The target is a fimbrial protein from Enterobacterales.

Target sequence: MNRIFLHITLLMLIFISSHSFSEQVEITITAKVIAKTCTISSGSSDFLVILAPGNFRDAAIGVPFSDSSFKIDLEDCSSNINTAHVTFRAESDPFMPNLLKIASDADSDATGVAIGLYDSNKKNIDIRSNSTDFIINHASAINSLHFSAAYLKTNDKALPGKVKSFAYFEISYD

Starting nanobody, numbered sequentially along the chain: EVQLVESGGGVVQPGGSLRLSCVASRIDYPLIMVAWYRQTPGNQRDWLATILKSGKAVYADSVKGRFTVSRDNAKNTVYLQMNSLRPEDTALYYCRDLVYLYWGQGTLVTVSS

In silico complex, binder last:
């Protein structure tokens, strides 16, 4: 009797404990037995953050300029979930590896520029390895997870131009 | 380990078209956010386009209007439709998973008469 429960529990612990199989933006049916997740609002699954032009010329190397806030909205959080953990993934900048690399083509986009992600306390989120923790408020229909993004110069030869970057996020719960 | 696999490269005349495909080496690896790049000898890989799971796409100015990225989520496949090809489009073309940053091995496109 307990051996069948032990195998099912071990399989469930393997699925729960593996961060490689942590919940992605679209949670698969394989995790449905636990049913301990939130729904990411449709406006938060794919979105664009636009940074306003800043004072590029006067910006110091490694100091954020021209920031913009964004949020991830969670709905219908299960009553058993108390904490959400957000992990961002992107290609890191080769000169400042905590920052996001920009996408560039042969037609001269900005150079010597990277994107920083920041939590609600303006602390940098290191793109190589991160987890930002939030307490789920079950009295609220929507839990909003707040972040910001900013440009940074990465060297003294930075040139302005078009800036595009791409990030992916995952959310895990406990 | 996951590898992405490109296919559909070949030789075409200027003004011709090609469609490239990108799949994952593992059937259980969903393609969520995928980018296309190209590389000429001695140069860095240039970003061309990115497609999100929703089908929303962003293009580099150098290929906007000529290249279209698309996806078939039922087949877990991403495509790059290349039209009005020019000799300067001759390159190794790569797809890349932007979630865990896996590369493909590349497929050669040659545009020449």
């Amino acid at each position: 009797m307990n051996r069948i429960f032990l195998h099912i529990t071990l399989l469930m612990l393997i699925f729960i404990s593996s961060h490689s199989f942590s919940e992605q933006v679209e949670i698969t049916i394989t995790a449905k037995v636990i049913a301990k997740t939130c729904t990411i609002s449709s406006g938060s699954s794919d979105f664009l953050v636009i940074l306003a032009p800043g004072n590029f010329r006067d910006a110091a190397i490694g100091v954020p300029f021209s920031d913009s806030s964004f949020k991830i909205d969670l709905e219908d959080c299960s009553s058993n979930i108390n904490t959400a953990h957000v992990t961002f993934r992107a290609e890191s900048d080769p000169f400042m590896p905590n920052l996001l690399k920009i996408a560039s083509d042969a037609d001269s986009d900005a150079t010597g520029v990277a994107i920083g992600l920041y939590d609600s306390n303006k602390k940098n989120i290191d793109i190589r390895s991160n987890s930002t923790d939030f307490i789920i408020n079950h009295a609220s229909a929507i839990n909003s997870l707040h972040f910001s993004a900013a440009y940074l110069k990465t060297n003294d030869k930075a040139l302005p131009g078009k800036v595009k970057s791409f990030a992916y996020f995952e959310i895990s719960y406990d | 380990e996951v590898q992405l696999v490109e296919s559909g490269g070949g030789v075409v005349q200027p003004g011709g078209s090609l469609r490239l495909s990108c799949v994952a080496s593992r059937i259980d690896y969903p393609l969520i956010m995928v980018a296309w790049y190209r590389q000429t000898p001695g140069n860095q890989r240039d970003w061309l386009a990115t497609i999100l799971k929703s089908g929303k796409a962003v293009y580099a100015d150098s290929v906007k209007g000529r290249f279209t990225v698309s996806r078939d989520n039922a087949k877990n496949t991403v495509y790059l439709q290349m039209n009005s090809l020019r000799p300067e489009d001759t390159a190794l073309y790569y797809c890349r998973d932007l979630v865990y940053l896996y590369w493909g091995q590349g497929t050669l496109v040659t545009v020449s008469s």

All structures and binding effects here are model predictions, and experiments might show otherwise.

In the first trial, what Ile32→Val and Leu101→Gln did, basically, was reduce predicted binding. In the binder's CDR1, valine still touched the target's Tyr168, as isoleucine had. In CDR3, glutamine kept leucine's contact with target Glu91 but lost Ala90. A polar side chain may suit that spot less well, though neither substitution was tested alone. The starting design remained the reference, the best design so far, on which each trial was built.

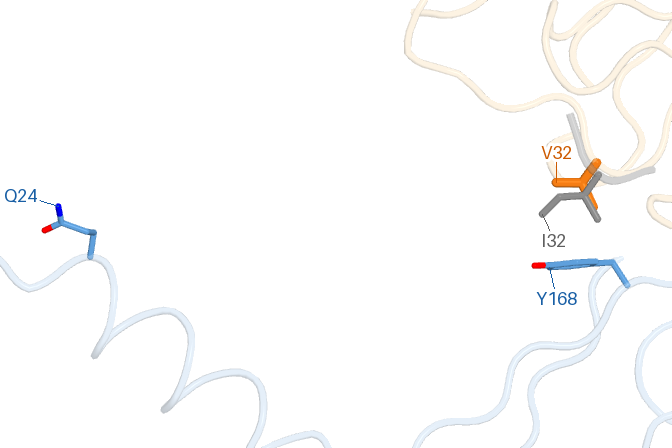
Ile32→Val near target Gln24 and Tyr168, with the old side chain in gray, the new one in orange and target residues in blue. These views use one predicted model apiece and draw its polar contacts as dashes; the text follows the consensus of the predictions, so the two can differ.

Met33→Phe and Lys53→Ile rendered the binder more potent in the prediction. Phe33 kept methionine's contacts with target Phe166, Ala167 and Tyr168 and added Thr30. In CDR2, Lys53 had lacked a steady partner, whereas isoleucine lay against target Thr30, Ala31, Lys32 and Tyr168. Greater nonpolar coverage of these strands plausibly outweighed the losses, which included the hydrogen bond from binder Tyr100 to target Glu170. Both substitutions entered the reference.

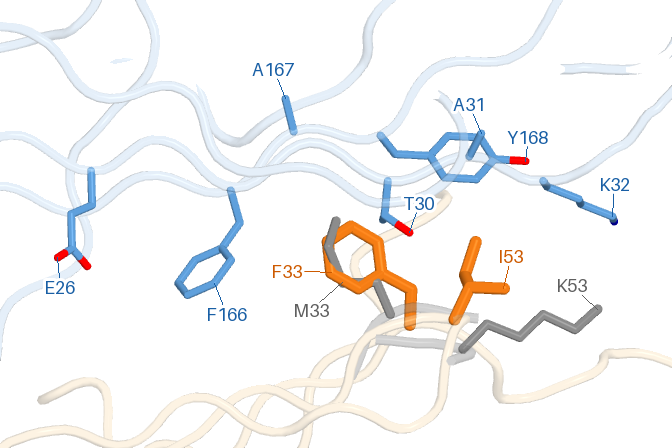
Met33→Phe and Lys53→Ile with target Thr30, Ala31, Lys32, Phe166, Ala167 and Tyr168.

Phe33→Val with Leu101→Met greatly weakened modelled binding to the target. Valine retained only Thr30, giving up the target's Phe166, Ala167 and Tyr168, while Met101 kept Ala90 and added Glu91. The likelier cause was therefore valine, too short to span the aromatic patch. The pair was discarded.

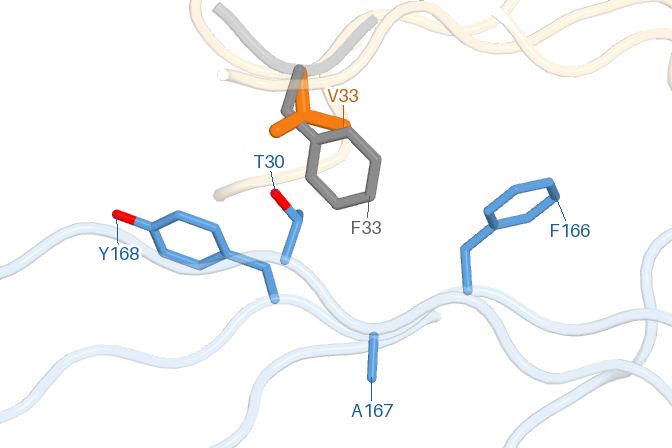
Phe33→Val with target Thr30, Phe166, Ala167 and Tyr168.

Where Thr50→Val was made in CDR2, the binder's predicted affinity slipped, and the reference stood. Both side chains touched target Phe166, but nearby binder residues Leu52, Ser54 and Val58 each lost a contact. Valine has nearly threonine's shape without the hydroxyl, so that group may have helped position the loop.

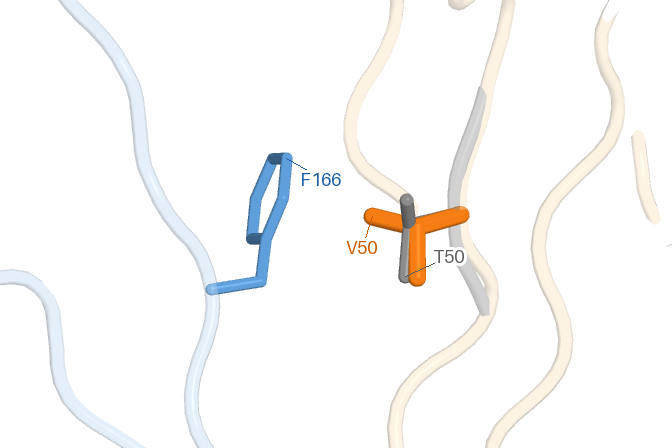
Thr50→Val beside target Phe166, with the old binder laid onto the new pose.

What Ile53→Glu did was lower computed affinity. Glutamate formed a salt bridge with target Lys32 but gave up isoleucine's contacts with Thr30, Ala31 and Tyr168. An exposed charge pair competes with water, and this one apparently could not repay the lost packing. Isoleucine stayed.

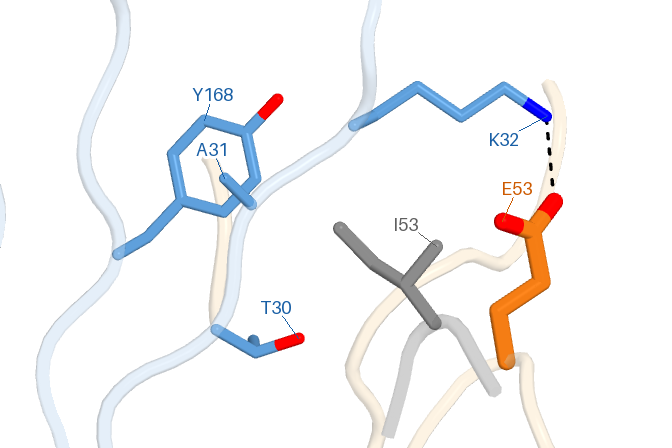
Ile53→Glu with target Thr30, Ala31, Lys32 and Tyr168.

Leu52→Phe rendered the binder far less potent in the model and was dropped. The ring met the same target residues as leucine: Thr28, Asp46 and Phe166. Binder Val58 lost target Lys164, but the contacts hardly explained so large an effect.

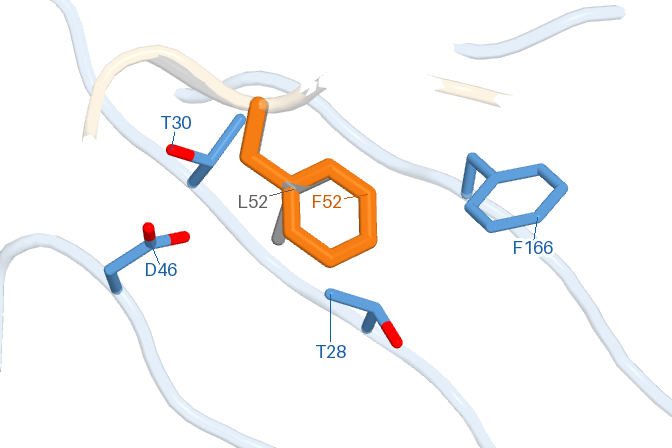
Leu52→Phe among target Thr28, Thr30, Asp46 and Phe166.

Ile53→Tyr weakened predicted binding, leaving the reference unchanged. Tyrosine reached target Ala31 and Lys32 but missed Thr30 and Tyr168. Its long, flat side chain seemed to fit this surface less well than the compact, branched isoleucine.

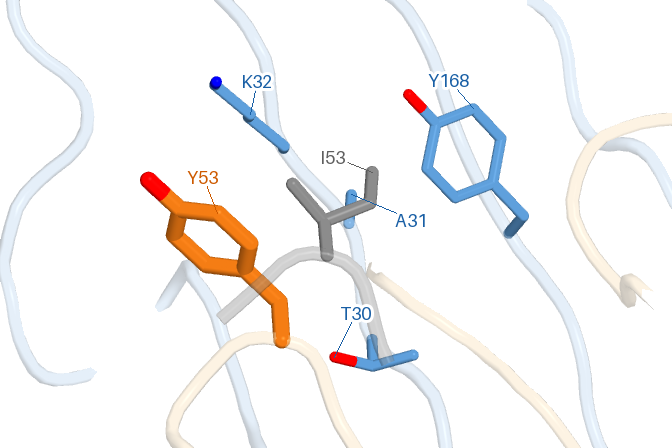
Ile53→Tyr with target Thr30, Ala31, Lys32 and Tyr168.

Where Ser54→His, Lys56→Met and Ala57→Thr were made together in CDR2, modelled affinity climbed. Serine had touched and hydrogen-bonded to target Asp46. Histidine lay against Ala31, Ser45 and Asp46, with its side chain bonding to the backbone of Ala31. Met56, replacing a lysine with no steady contact, settled against target Asp46, Phe47 and Leu48. Position 57 had no steady partner before or after.

The loop's backbone also engaged, with binder residues 54 to 56 hydrogen-bonding to target Asp46 and Ile53 to Thr30. CDR2 lost contacts with Lys164, Phe166 and Tyr168, but its new seating presumably more than compensated. All three substitutions were carried forward, their separate shares unknown.

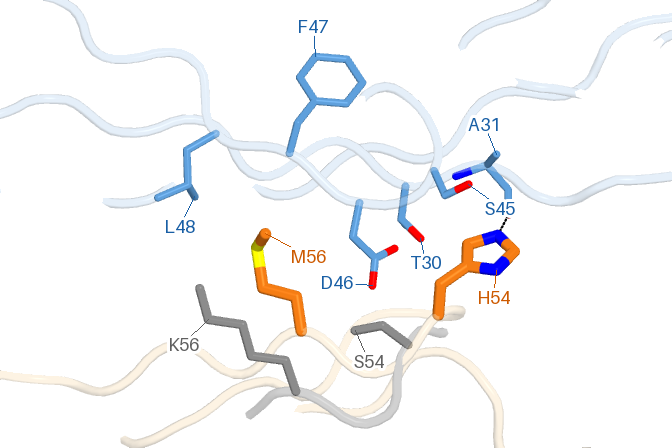
Ser54→His and Lys56→Met with target Thr30, Ala31, Ser45, Asp46, Phe47 and Leu48.

What Phe33→Met, Ile53→Lys and His54→Ser did together was sharply reduce predicted binding. These returns to the starting residues cost position 33 the target's Thr30 and Tyr168, position 53 its hold on Thr30 and Lys32, and position 54 Ala31 and Ser45. Binder Gly55 and Met56 also lost their backbone bonds to target Asp46, suggesting that the loop's seating depended on the side chains around it. The reference was kept.

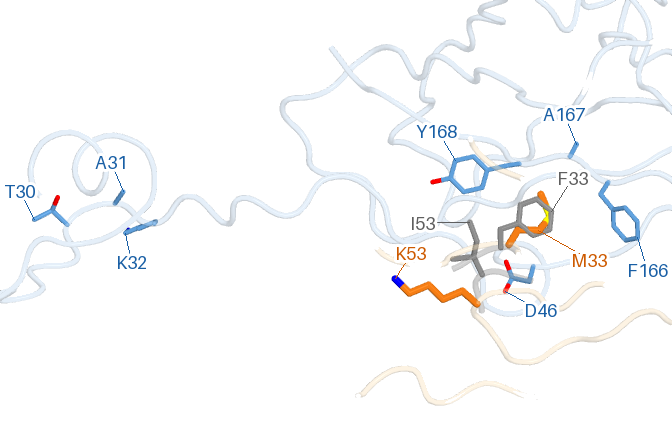
Phe33→Met and Ile53→Lys with target Thr30, Ala31, Lys32, Asp46, Phe166, Ala167 and Tyr168.

Ile32→Val, His54→Tyr and Leu98→Pro rendered the binder much less potent, as computed, and were set aside. Val32 preserved isoleucine's contact with target Lys32. Tyr54 covered the same residues as histidine but lacked its hydrogen bond to the backbone of target Ala31. In CDR3, Pro98 gave up target Phe166 and only grazed Glu91. Either loss could have mattered, as could proline's constraint on the backbone.

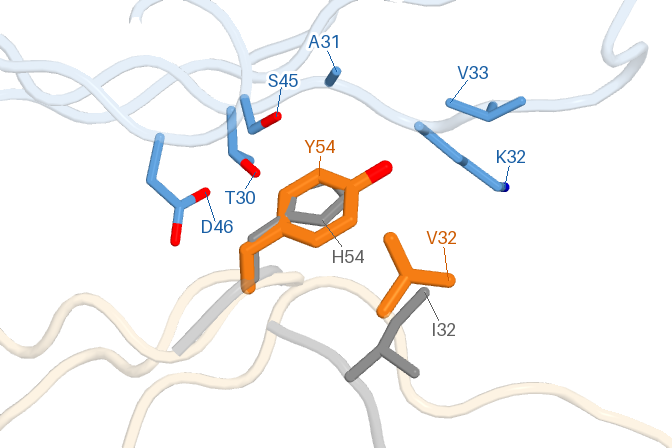
His54→Tyr and Ile32→Val with target Thr30, Ala31, Lys32, Ser45 and Asp46.

Leu52→Gln with Gly55→Arg greatly weakened predicted binding. Glutamine kept leucine's partners, target Thr28, Thr30 and Asp46, and added a hydrogen bond to the Ile29 backbone. Arg55, however, lost glycine's backbone bond to target Asp46 and formed no salt bridge in return. Binder Ile53 and His54 also lost their bonds to Thr30 and Ala31. Glycine may allow a turn that arginine resists, although the two substitutions were not separated. Neither was retained.

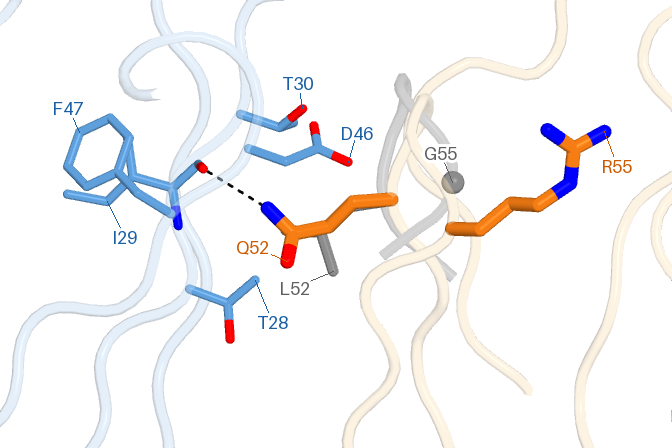
Leu52→Gln and Gly55→Arg with target Thr28, Ile29, Thr30, Asp46 and Phe47.

Where Leu52→Met, His54→Arg and Met56→Lys were made, computed affinity fell steeply, and the reference held. Met52 lost the target's Thr28 and Thr30, Arg54 lost Ala31, and Lys56 lost Phe47. Neither new positive charge formed a salt bridge with target Asp46, which suggested that fit mattered more here than opposite charge.

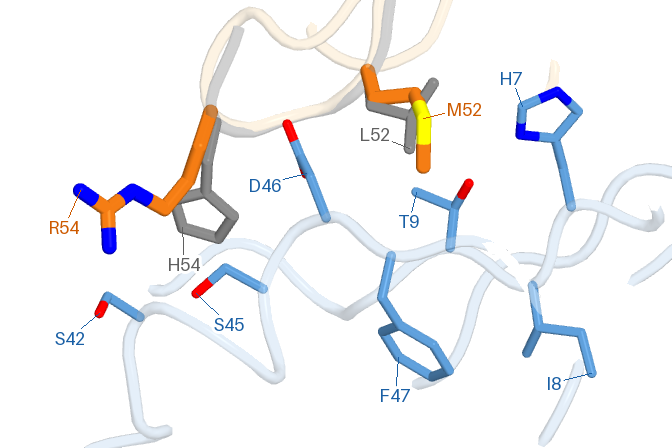
His54→Arg and Leu52→Met near target Ser45, Asp46 and Phe47, with the old binder laid onto the new pose.

What Leu101→Trp did, basically, was boost predicted binding. In the reference, this CDR3 leucine touched only target Glu91, whereas tryptophan covered Ala90 as well. No other contact changed, so the broad indole ring probably helped by burying more of this target loop. The variant became the reference.

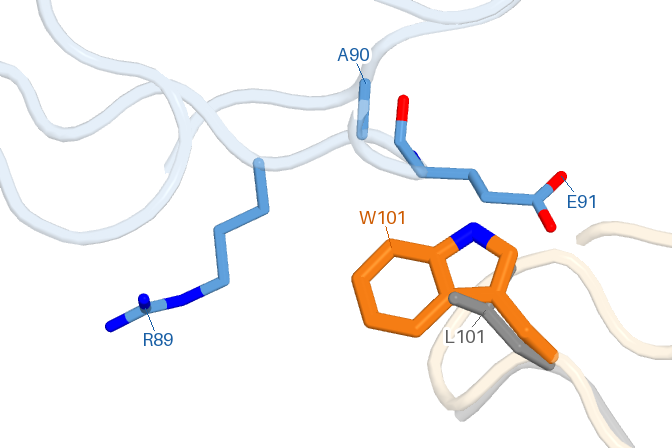
Leu101→Trp with target Arg89, Ala90 and Glu91.

Thr50→Glu, His54→Gly and Leu98→Asn rendered the binder far less potent in the prediction and were not adopted. The variant could not be placed reliably on the target, so its contacts were unknown. In the reference, Thr50 and Leu98 had touched target Phe166, and His54 had bridged Ala31 and Asp46. Putting charged and polar groups beside an aromatic ring while removing that bridge may have undermined both patches.

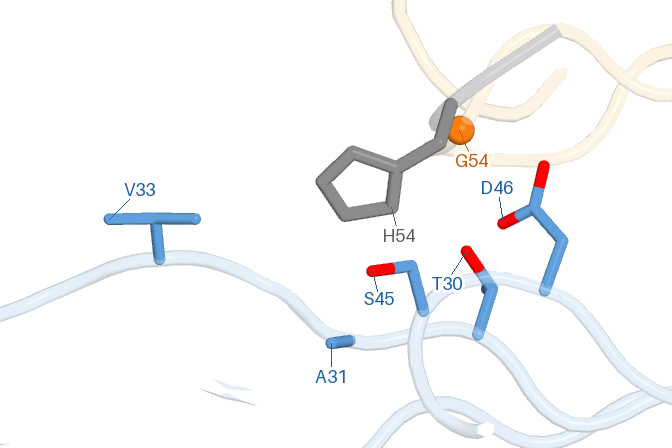
His54→Gly near target Ala31, Ser45 and Asp46, with the variant laid onto the earlier design's pose.

Phe33→Met, Leu52→Met and Ile53→Lys strongly weakened modelled binding to the target. Met33 kept the aromatic patch but lost target Thr30, while Met52 kept leucine's partners and added Ile29. Lys53 gave up isoleucine's packing and its backbone bond to Thr30, merely brushing the surface. Binder His54 and Met56 also lost contacts, consistent with a loosened CDR2. The reference was unchanged.

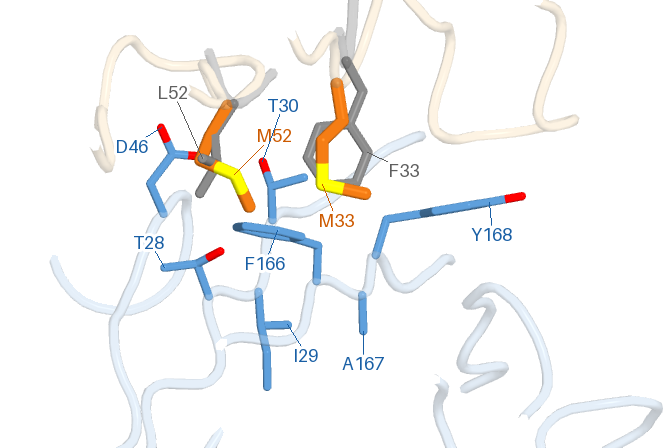
Phe33→Met and Leu52→Met with target Thr28, Ile29, Thr30, Asp46, Phe166, Ala167 and Tyr168.

Where Ile53→Lys and His54→Ser were made, predicted affinity dropped sharply, even with Phe33 in place. Both new residues hydrogen-bonded to target Asp46, but the old contacts with Thr30, Ala31, Lys32 and Ser45 were gone, as was the backbone bond from binder Gly55. Holding Asp46 was apparently not enough without the neighboring stretch of target. The pair was rejected.

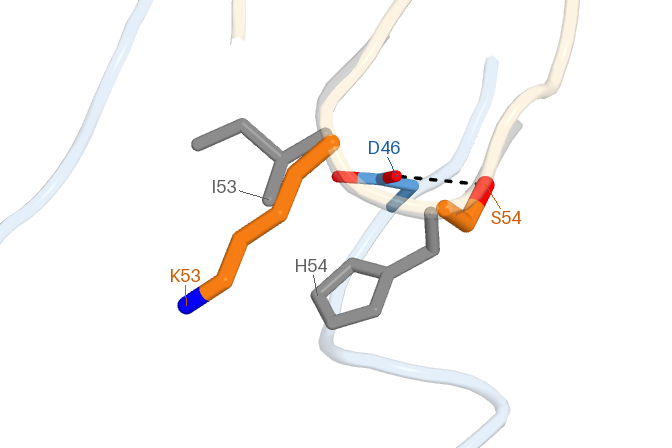
His54→Ser and Ile53→Lys beside target Asp46, with the old binder laid onto the new pose.

What Val58→Ala did was greatly reduce computed affinity. This CDR2 valine had rested against target Thr28, which alanine scarcely reached, and binder Met56 lost target Leu48. The effect was large for so modest a change in contacts, so valine may also have braced the loop. It was retained.

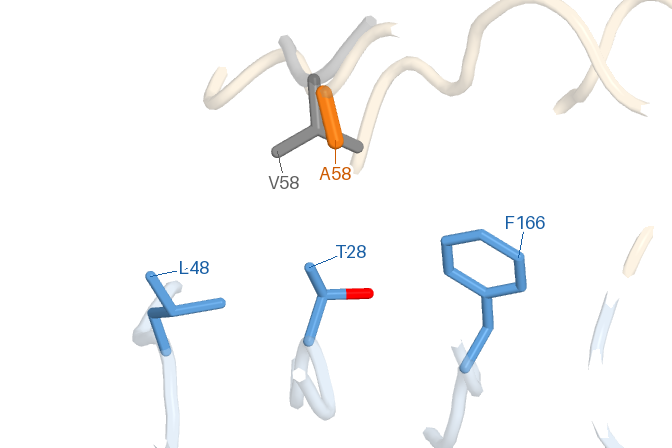
Val58→Ala with target Thr28, Leu48 and Phe166.

Ile53→Ser rendered the binder less potent in the model. Serine kept the backbone bond to target Thr30 and added hydrogen bonds to Thr30 and the Ala31 backbone. However, isoleucine's packing against Thr30 and Lys32 disappeared, and binder His54 traded its bond to Ala31 for one to target Asp46. The new polar contacts seemed a poor exchange for nonpolar burial, and isoleucine stayed.

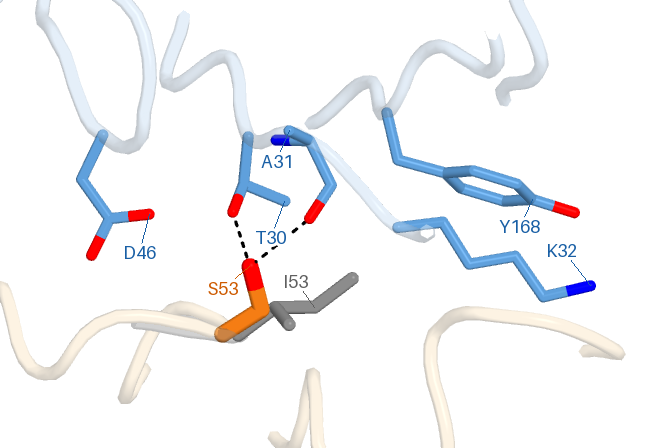
Ile53→Ser with target Thr30, Ala31, Lys32, Asp46 and Tyr168.

The best design overall carried Met33→Phe, Lys53→Ile, Ser54→His, Lys56→Met, Ala57→Thr and Leu101→Trp. It was predicted to bind far better than the starting nanobody, with a confidently modelled interface.

Final sequence: EVQLVESGGGVVQPGGSLRLSCVASRIDYPLIFVAWYRQTPGNQRDWLATILIHGMTVYADSVKGRFTVSRDNAKNTVYLQMNSLRPEDTALYYCRDLVYWYWGQGTLVTVSS

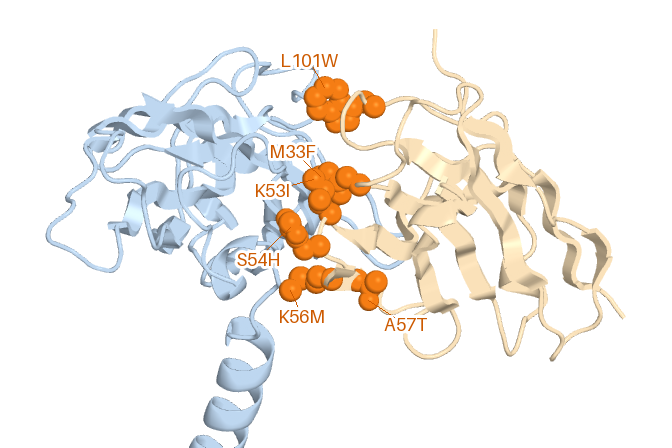
The whole final complex, with the target in pale blue, the binder in pale orange and side chains that differ from the start as orange spheres.

Against this target, the predictions favored covering the strand from Phe166 to Tyr168 with an aromatic ring at binder position 33, supported by Thr50, Leu98 and Val99. They also favored a CDR2 that joined the target's Thr28 to Lys32 stretch with its Ser45 to Leu48 stretch. That loop did best with aliphatic Leu52, Ile53 and Val58, a hydrogen-bonding His54, glycine at 55 and nonpolar Met56, although His54, Gly55 and Met56 were only ever changed alongside other residues. Position 101 favored a large ring over target Ala90 and Glu91.

Other binder contacts were present from the start and went untested. Framework Trp47 lay against target Ala103, Lys164 and Phe166, and the binder's own Asp46 and Ala60 met target Asp105. Binder Asp61 and Arg96 formed salt bridges with target Lys162 and Glu91, respectively.

The predictions argued against phenylalanine at 52, alanine at 58, valine at 50, and charged, small polar or aromatic replacements for Ile53. Combinations that shrank position 33 or put positive charges near target Asp46 also fared poorly. A new salt bridge or hydrogen bond did not improve predicted binding when it came at the expense of close packing.